# Editing an antibody Fv against ribosomal protein uL29

A histidine near the N terminus of large ribosomal subunit protein uL29 marked the site, resting against two heavy-chain tyrosines of the starting antibody Fv. All structures and binding outcomes here were computed, with no affinity measurements behind them.

Target: MTVLHVQEIRDMTPAEREAELDDLKTELLNARAVQAAGGAPENPGRIKELRKAIARIKTIQGEEGDLQENE

Starting design: VH: EVQLVQSGAEVKKPGESLKISCKGSGYDFTGSYLGWVRQMPGKGLEWMGIIYPEDSDTRYSPSFQGQVTISADKSISTAYLQWSSLKASDTAMYYCARLRRLGRTRSFEIWGQGTMVTVSS VL: DIQMTQSPSTLSASVGDRVTITCRASQSIGDSLAWYQQRPGKAPKLLIYKASKLQSGVPSRFSGSGSGTEFTLTISSLQPDDFATYYCQHFDYDEFRITFGQGTKVEIK

The two are predicted to dock like this:
Amino acid sequence: MTVLHVQEIRDMTPAEREAELDDLKTELLNARAVQAAGGAPENPGRIKELRKAIARIKTIQGEEGDLQENE
Amino acid sequence: EVQLVQSGAEVKKPGESLKISCKGSGYDFTGSYLGWVRQMPGKGLEWMGIIYPEDSDTRYSPSFQGQVTISADKSISTAYLQWSSLKASDTAMYYCARLRRLGRTRSFEIWGQGTMVTVSS
Amino acid sequence: DIQMTQSPSTLSASVGDRVTITCRASQSIGDSLAWYQQRPGKAPKLLIYKASKLQSGVPSRFSGSGSGTEFTLTISSLQPDDFATYYCQHFDYDEFRITFGQGTKVEIK
């Protein structure tokens, strides 16, 4: 069962999807930093669920055309 | 405009069954979680459960598991809350609300007007 | 399970007062907290999400702050329509559970 449904991501604006992506990337970075430092695992599978959510948002950003032309 | 319109007030006796409804419009009903919230007279808000109508994924608060049934008919954009046998303690206001995710939280962004259920002998 | 405790349970205030309501979580919840207003006889209304983000259409006199375990809702200058009951709400991402605080009633002094 997914934490963030595809339809919920599609309901976001481009700005909302980018903000969500930034939040998830930050959370993933923090979780990996704790693990690398020998800290106790938080929730089993949390890193996996974060990766899945990030991948879905990136896919939808592509489908919805959130990104502009190359700079 | 996003709207949730609930069925009318109910006056029932203990032991009777009841099914109340919540009809959504102005948004993708099947692609959003919908929740039910109880408020007993003079008391606070209590989350009862949520449903994702697209696949009927339903989750109950531990306090309400086995006490009520949450369901949806996505063909008419309607969610339901159902009791098989009402008790006087079921007397309360019942709200449906659209649960939307932004950030790491989910919040009840839009609420129905409420359905008052009175159960008395 | 995560519990949400509001304080005070009731407060008396006058129009124009600065009002602060506190919500405390039993363990860290990051910024996964929302605030609602419920006027007598009305449905709740979302004020603040993600601890500090103002919902569209909500007056700017409402603000939210905090992270982790302690959160506040502030009304900078209380208006007549603000006499209501306020609830905080947490969404537990891992358990997919929703918890409300017990409420804070703001009454006319």
């Amino acid at each position: 069962m997914t934490v963030l449904h595809v339809q919920e991501i599609r309901d976001m604006t481009p700005a909302e999807r980018e903000a969500e992506l930034d939040d998830l990337k930050t959370e993933l970075l923090n979780a990996r930093a704790v693990q690398a430092a020998g800290g106790a695992p938080e929730n089993p599978g949390r890193i996996k669920e974060l990766r899945k959510a990030i991948a879905r948002i990136k896919t939808i950003q592509g489908e919805e055309g959130d990104l502009q032309e190359n700079e | 405009e996003v709207q949730l319109v609930q069925s009318g007030a109910e006056v029932k006796k203990p032991g009777e069954s009841l099914k109340i409804s919540c009809k959504g419009s102005g948004y993708d009903f099947t692609g959003s979680y919908l929740g039910w919230v109880r408020q007993m007279p003079g008391k606070g808000l209590e989350w009862m459960g949520i449903i994702y109508p697209e696949d009927s994924d339903t989750r109950y608060s531990p306090s309400f598991q086995g006490q009520v049934t949450i369901s949806a008919d996505k063909s008419i954009s309607t969610a339901y809350l159902q009791w098989s046998s009402l008790k006087a303690s079921d007397t309360a206001m019942y709200y449906c609300a659209r649960l939307r995710r932004l950030g790491r939280t989910r919040s009840f962004e839009i609420w129905g007007q409420g359905t008052m259920v009175t159960v008395s002998s | 399970d995560i519990q949400m405790t509001q304080s005070p349970s009731t407060l008396s205030a006058s129009v124009g007062d600065r009002v602060t309501i506190t919500c405390r979580a039993s363990q860290s919840i990051g910024d996964s907290l929302a605030w609602y207003q419920q006027r007598p006889g009305k449905a709740p209304k979302l004020l603040i999400y993600k601890a500090s983000k103002l919902q569209s259409g909500v007056p700017s006199r409402f603000s939210g702050s905090g992270s982790g375990t302690e959160f506040t809702l502030t009304i900078s200058s209380l208006q007549p329509d603000d006499f209501a009951t306020y609830y905080c709400q947490h969404f537990d991402y891992d358990e997919f559970r929703i918890t409300f605080g017990q409420g804070t009633k703001v009454e006319i002094k």

Numbering is sequential along each chain and follows no antibody scheme. Heavy Tyr33 and Tyr52 met that histidine, target His5, while the arginines of CDR-H3 formed salt bridges with target Glu8, Asp11, Glu16, Glu20 and Glu27. A script chose the edits, making each variant from the best design so far, called the working design.

## Light F96Y

Light Phe96 in CDR-L3 had no stable contact with the target. Changing it to tyrosine left predicted binding about the same. The new side chain only grazed target Thr2, so its hydroxyl apparently found no useful partner, and the edit was dropped.

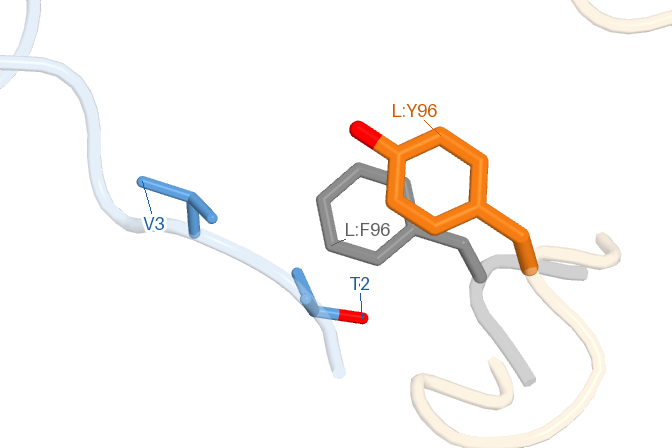
Light F96Y, with the old side chain in gray, the new one in orange, and target Thr2 and Val3 in blue. Dashes in these pictures mark polar contacts in a single prediction; the text follows the consensus of the predictions, so the two can differ.

## Heavy R101F

Heavy Arg101 in CDR-H3 lay against target Leu4 and formed a salt bridge with Glu20. The phenylalanine variant came out ahead in the prediction and became the working design. Its ring touched target Leu4, Met12 and Glu20, while heavy Arg104 gained a backbone hydrogen bond to Glu20. Covering this partly nonpolar patch was probably worth more than the salt bridge.

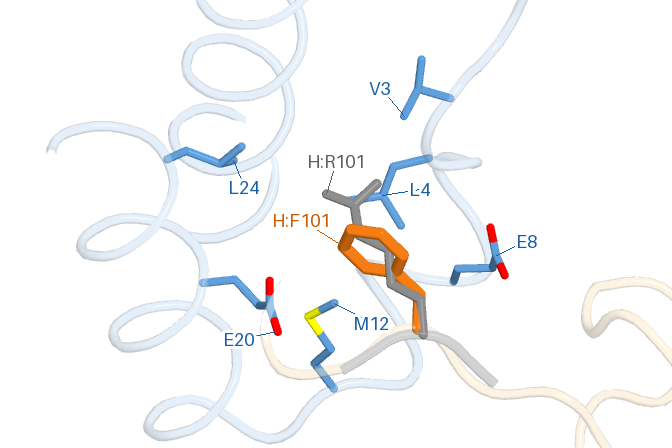
Heavy R101F among target Val3, Leu4, Met12, Glu20 and Leu24.

## Heavy R100K, heavy R106Y and light S32F

In CDR-H3, heavy Arg100 paired with target Asp11 and Glu16, and heavy Arg106 bonded to target Glu8 and the Val3 backbone. Light Ser32 in CDR-L1 had no regular partner. Together the edits brought a predicted loss and were discarded.

Heavy Tyr106 hydrogen-bonded to target Glu8 and the Leu4 backbone, but heavy Lys100 hardly reached Glu16, and light Phe32 only brushed target Arg46. Losing the salt bridges at heavy 100 was a plausible cause, though no edit was isolated.

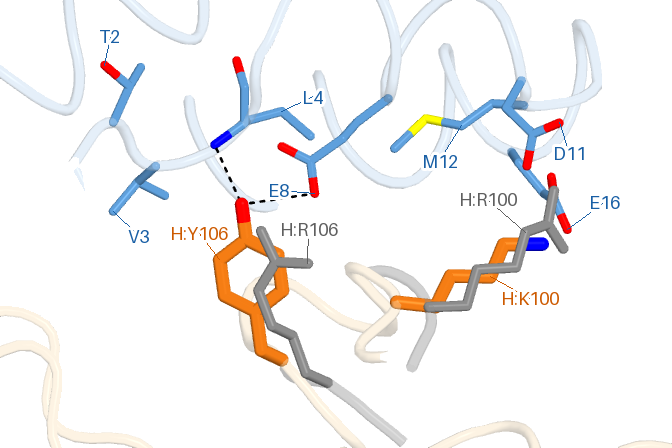
Heavy R106Y and R100K with target Val3, Leu4, Glu8, Asp11 and Glu16.

## Heavy D28G, G31F and R59I

Heavy Asp28 and Gly31 in CDR-H1 both skimmed target Gln7, and Gly31 also Glu8. Heavy Arg59 in CDR-H2 had no persistent contact at this stage. The modelled interaction got weaker, so none of the edits was kept.

Heavy Phe31 leaned on target Gln7 and heavy Ile59 on Met1, while heavy Gly28 grazed Asp11. Heavy Tyr52 lost its hydrogen bond to Gln7, which may have outweighed the added packing.

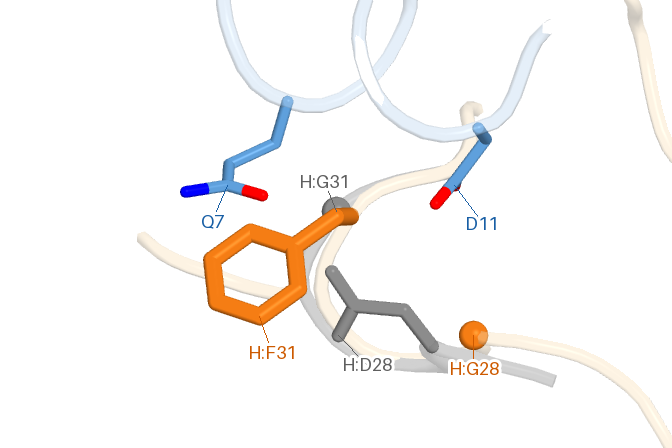
Heavy G31F and D28G near target Gln7 and Asp11.

## Heavy D28N

Heavy Asp28, still in faint contact with target Gln7, became asparagine. The prediction hardly moved, and aspartate stayed. Heavy Asn28 hydrogen-bonded to Gln7 as heavy Tyr52 stopped doing so, which suggested an even trade.

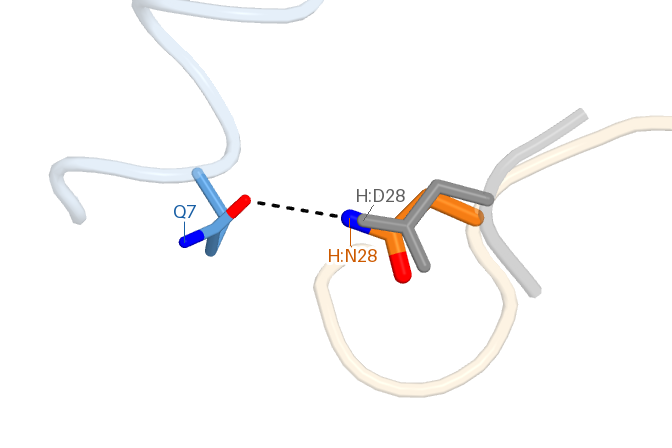
Heavy D28N beside target Gln7.

## Heavy D57E, heavy R106Y and light Y93N

Neither heavy Asp57 in CDR-H2 nor light Tyr93 in CDR-L3 touched the target consistently, whereas heavy Arg106 held target Glu8 and the Val3 backbone. Predicted binding was stronger, and all three edits entered the working design.

The longer heavy Glu57 reached target Met1 and hydrogen-bonded to its backbone. Heavy Tyr106 lay against target Val3 and Glu8, bonding to Glu8 and the Leu4 backbone, while light Asn93 just brushed Val3. Heavy Tyr33 and Ile50 also closed onto Met1. A snugger fit around the target's N terminus probably helped, but this variant alone could not divide the credit.

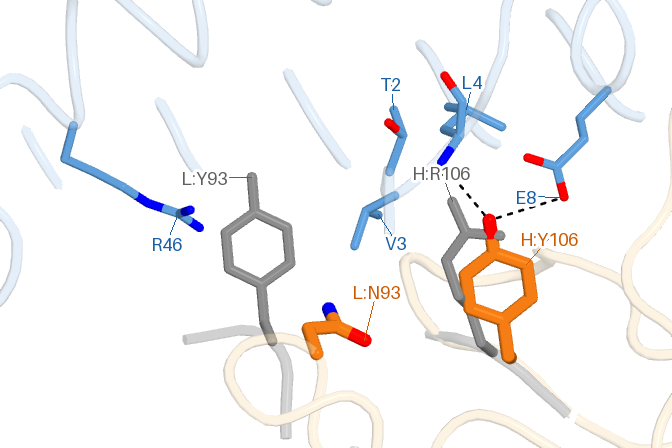
Heavy R106Y and light Y93N with target Thr2, Val3, Leu4, Glu8 and Arg46.

## Light N93Y

Light Asn93, at the edge of target Val3, was turned back into tyrosine. The variant came out behind in the prediction, so asparagine stayed and had evidently contributed to the previous step. The ring made fuller contact with Val3, but heavy Arg104 lost its packing and salt bridge with target Glu20. Bulk here may have shifted how the Fv sat.

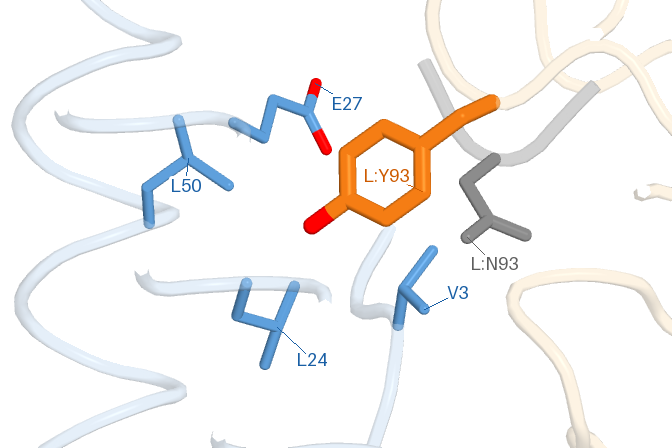
Light N93Y with target Val3, Leu24, Glu27 and Leu50, the old binder laid onto the new pose.

## Heavy R104K

Heavy Arg104 in CDR-H3 stretched across target Glu20, Asp23, Leu24 and Glu27, forming salt bridges with both glutamates. With lysine the modelled interface deteriorated, and the edit was set aside. Lysine kept the Glu27 bridge and made a backbone hydrogen bond to Glu20, but lost the broad packing. It may have paid the cost of ordering a long side chain for less return.

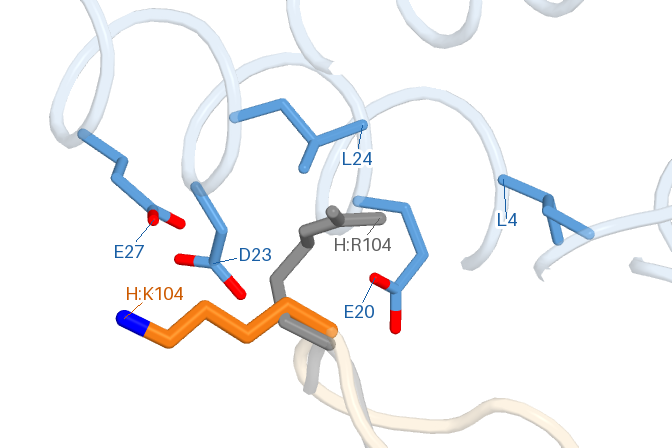
Heavy R104K facing target Glu20, Asp23, Leu24 and Glu27.

## Light F96H

By now light Phe96 rested on target Met1, Thr2 and Val3. Histidine came out level in the prediction and was not adopted. It retained only Met1, and heavy Arg104 loosened, but light Phe91 reached Val3 and heavy Glu57 bonded to the Thr2 backbone. These changes seemed to cancel.

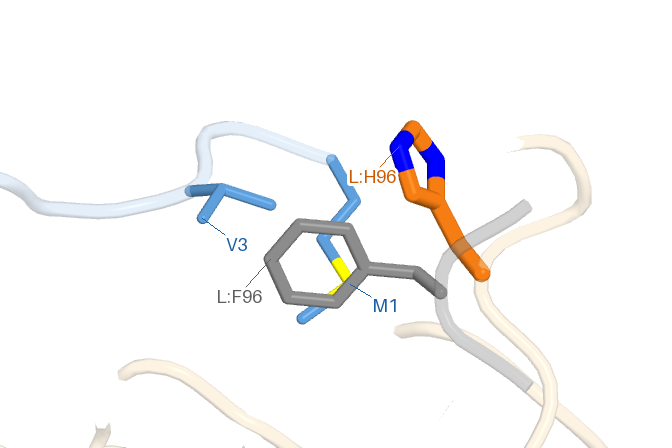
Light F96H near target Met1 and Val3, the old binder superposed on the new pose.

## Heavy Y106F

This edit removed the hydroxyl of heavy Tyr106, which hydrogen-bonded to target Glu8 and the Leu4 backbone while its ring met Val3. The predicted loss was large, and tyrosine stayed. The complex could not be modelled reliably, leaving no new contacts to read. The hydroxyl's bonds were probably an anchor that the ring alone could not replace.

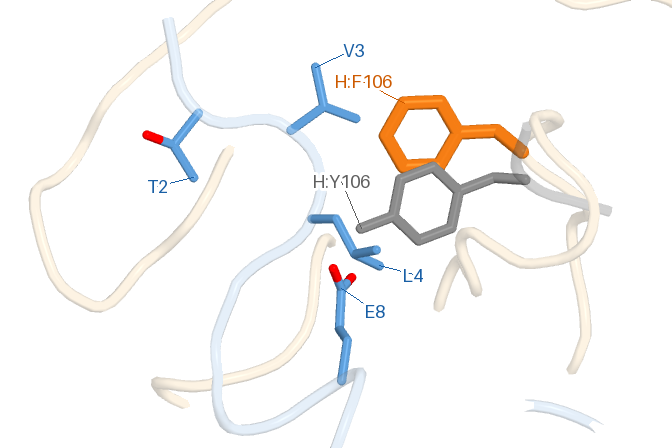
Heavy Y106F with target Thr2, Val3, Leu4 and Glu8.

## Light N93P

Proline replaced light Asn93, whose contact with target Val3 was marginal. Predicted binding was weaker, and the edit was dropped. Proline touched Val3 just as lightly, while light Phe96 left target Thr2 and heavy Arg104 lost its Glu20 salt bridge. Like tyrosine, proline may have disturbed the seating of the loop, in this case by restricting its backbone.

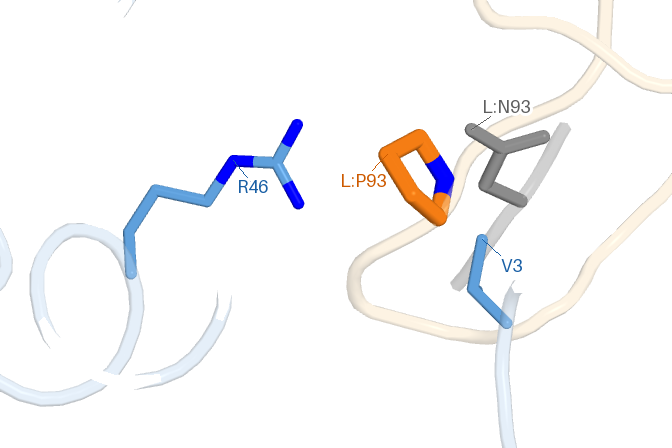
Light N93P near target Val3 and Arg46.

## Heavy R104G

Glycine removed the whole side chain of heavy Arg104, which spanned target Glu20, Asp23, Leu24 and Glu27. The result was a predicted gain, and this variant became the working design.

The glycine backbone hydrogen-bonded to target Arg46. Heavy Phe101 reached target Leu24 and heavy Asp28 engaged Asp11, although heavy Arg100 let go of Asp11. Since lysine had fared worse than arginine, positive charge alone was apparently of limited value here. Glycine may instead have given the loop room to settle.

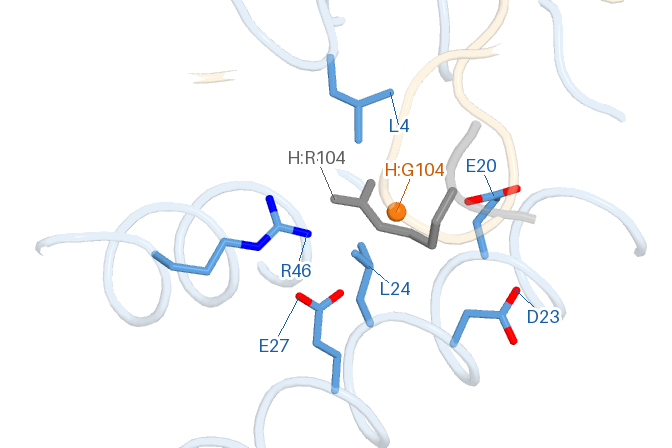
Heavy R104G with target Glu20, Asp23, Leu24, Glu27 and Arg46.

## Heavy Y52F

Heavy Tyr52 in CDR-H2 lay against target His5 and hydrogen-bonded to Gln7. Without its hydroxyl the modelled interaction got weaker, so tyrosine was retained. Phenylalanine contacted target His5, Gln7 and Glu8 but could not form the bond, and heavy Asp28 and Gly104 lost their backbone bonds to the target. The hydroxyl probably helped set the pose.

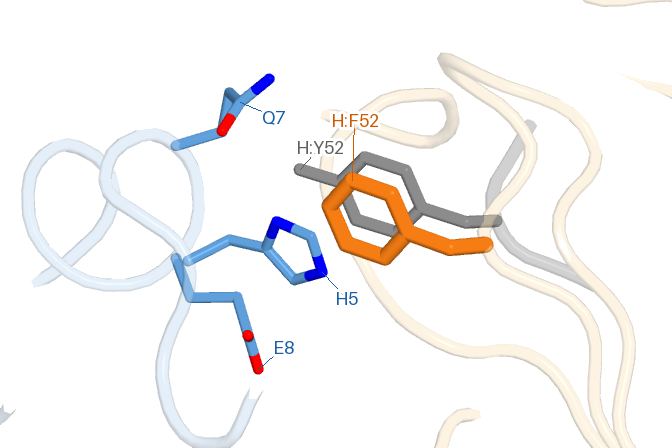
Heavy Y52F against target His5, Gln7 and Glu8.

## Heavy D28N alongside heavy Gly104

Heavy Asp28 now touched target Asp11 and bonded to it through its own backbone. This time asparagine came out behind in the prediction and was again left out. It hydrogen-bonded to target Gln7 and Asp11, while heavy Tyr52 once more lost Gln7. That trade seemed costlier in this pose, showing how an edit's effect could depend on its background.

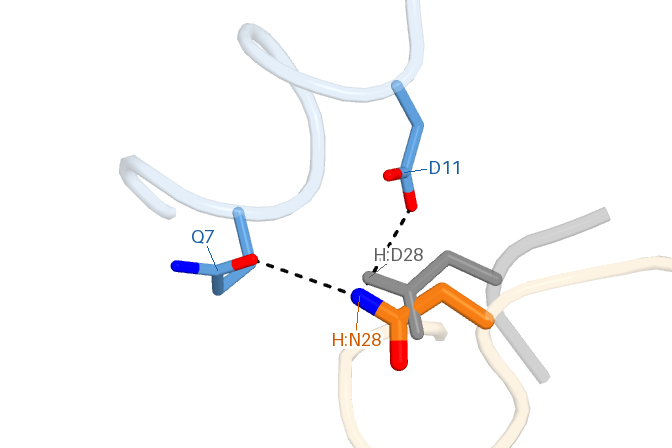
Heavy D28N with target Gln7 and Asp11.

## Heavy Y52H

Histidine took the place of heavy Tyr52, the partner of target His5 and Gln7. The modelled interface deteriorated sharply, and the edit was discarded. Histidine still touched His5 but bonded to target Glu8 instead of Gln7, perhaps because of its shorter reach. Heavy Asp28 and Gly104 lost the same bonds as with phenylalanine, so the contacts did not fully explain the larger drop.

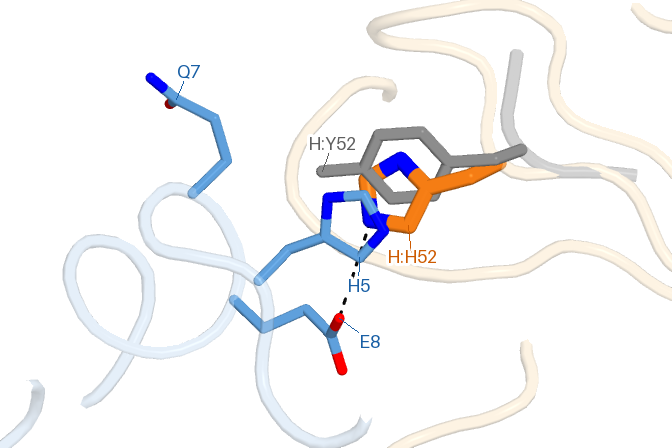
Heavy Y52H beside target His5, Gln7 and Glu8.

## Light F96K

Light Phe96, lying over target Met1, Thr2 and Val3, became lysine. The modelled interface improved, and the edit was carried forward. Lysine kept contact with Met1 and formed a salt bridge with target Glu49, despite the nearby positive charge of Arg46. Heavy Arg100 also regained target Asp11 as heavy Asp28 released it. The Glu49 pairing, which none of the aromatic residues had made, was the likely benefit.

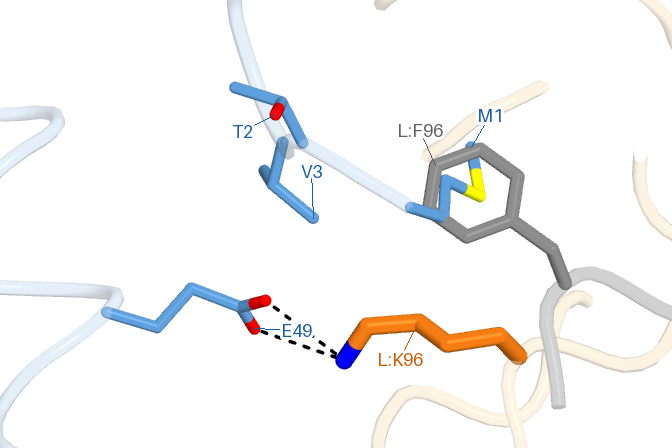
Light F96K with target Met1, Thr2, Val3 and Glu49.

## Heavy F101N

Heavy Phe101 had come to cover target Val3, Leu4, Met12, Glu20 and Leu24. With asparagine, predicted binding was far weaker, so phenylalanine stayed. Of those contacts only Leu4 survived, and heavy Gly103 lost its backbone bond to Glu20. Like the original arginine, the polar amide seemed a poorer match for this largely hydrophobic patch, and it was probably too small to fill it.

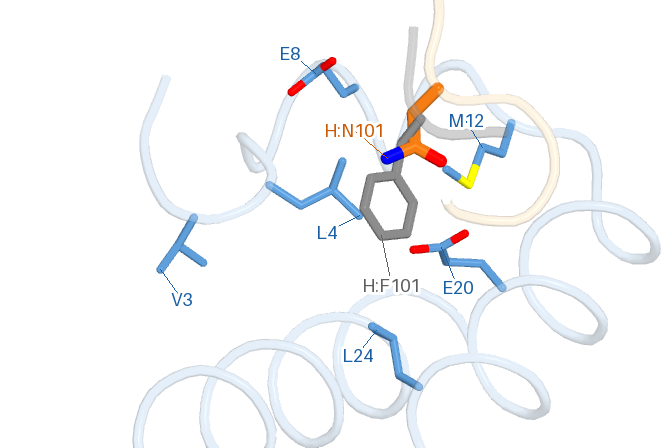
Heavy F101N among target Val3, Leu4, Met12, Glu20 and Leu24.

## Light K96R

Light Lys96 touched target Met1 and paired with Glu49, close to Arg46. Exchanging it for arginine gave a predicted loss, and lysine was kept. Arginine preserved these contacts and added a hydrogen bond to the Met1 backbone, so the contacts did not account for the result.

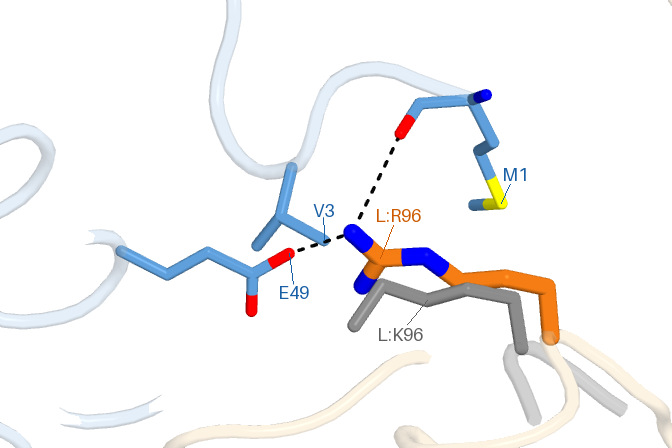
Light K96R near target Met1, Val3 and Glu49.

## Heavy D57E, R101F, R104G and R106Y with light Y93N and F96K

The best design overall combined these six edits. It came out far ahead of the start in the prediction, and its interface was modelled with confidence.

Final design: VH: EVQLVQSGAEVKKPGESLKISCKGSGYDFTGSYLGWVRQMPGKGLEWMGIIYPEDSETRYSPSFQGQVTISADKSISTAYLQWSSLKASDTAMYYCARLRFLGGTYSFEIWGQGTMVTVSS VL: DIQMTQSPSTLSASVGDRVTITCRASQSIGDSLAWYQQRPGKAPKLLIYKASKLQSGVPSRFSGSGSGTEFTLTISSLQPDDFATYYCQHFDNDEKRITFGQGTKVEIK

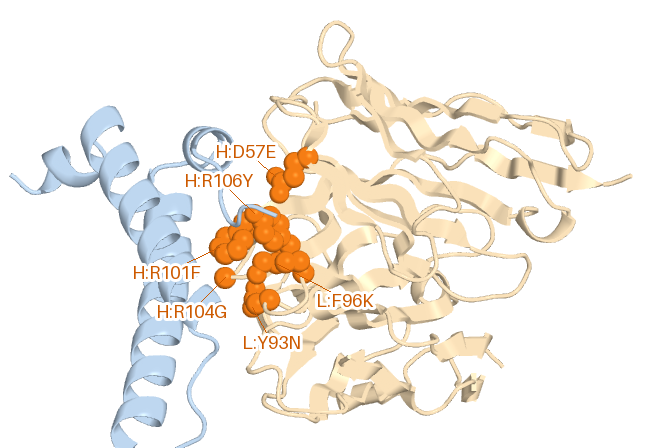
The whole final complex, with the target in pale blue, the binder in pale orange and the side chains that differ from the start as orange spheres.

## What the predictions favored against uL29

The predictions favored two aromatic anchors in CDR-H3: phenylalanine at heavy 101 for the patch of target Val3, Leu4, Met12 and Leu24, and tyrosine at heavy 106 for hydrogen bonds to target Glu8 and the Leu4 backbone. Heavy 52 also did best as tyrosine, spanning target His5 and Gln7. Heavy Tyr33, Ile50 and Glu57 surrounded target Met1, though none was tested alone.

Positive charge suited particular places. Lysine at light 96 paired with target Glu49, heavy Arg98 and Arg100 served Asp11 and Glu16, and light Lys50 met Asp23. Heavy 104 did best as glycine despite the neighbouring acids, and light 93 as asparagine, which ended up bonded to target Arg46.

The predictions argued against removing the hydroxyl at heavy 52 or 106, placing a polar residue at heavy 101, putting tyrosine or proline at light 93, and competing with heavy Tyr52 for target Gln7. Even lysine and arginine were not interchangeable, since swapping them at heavy 104 or light 96 weakened predicted binding.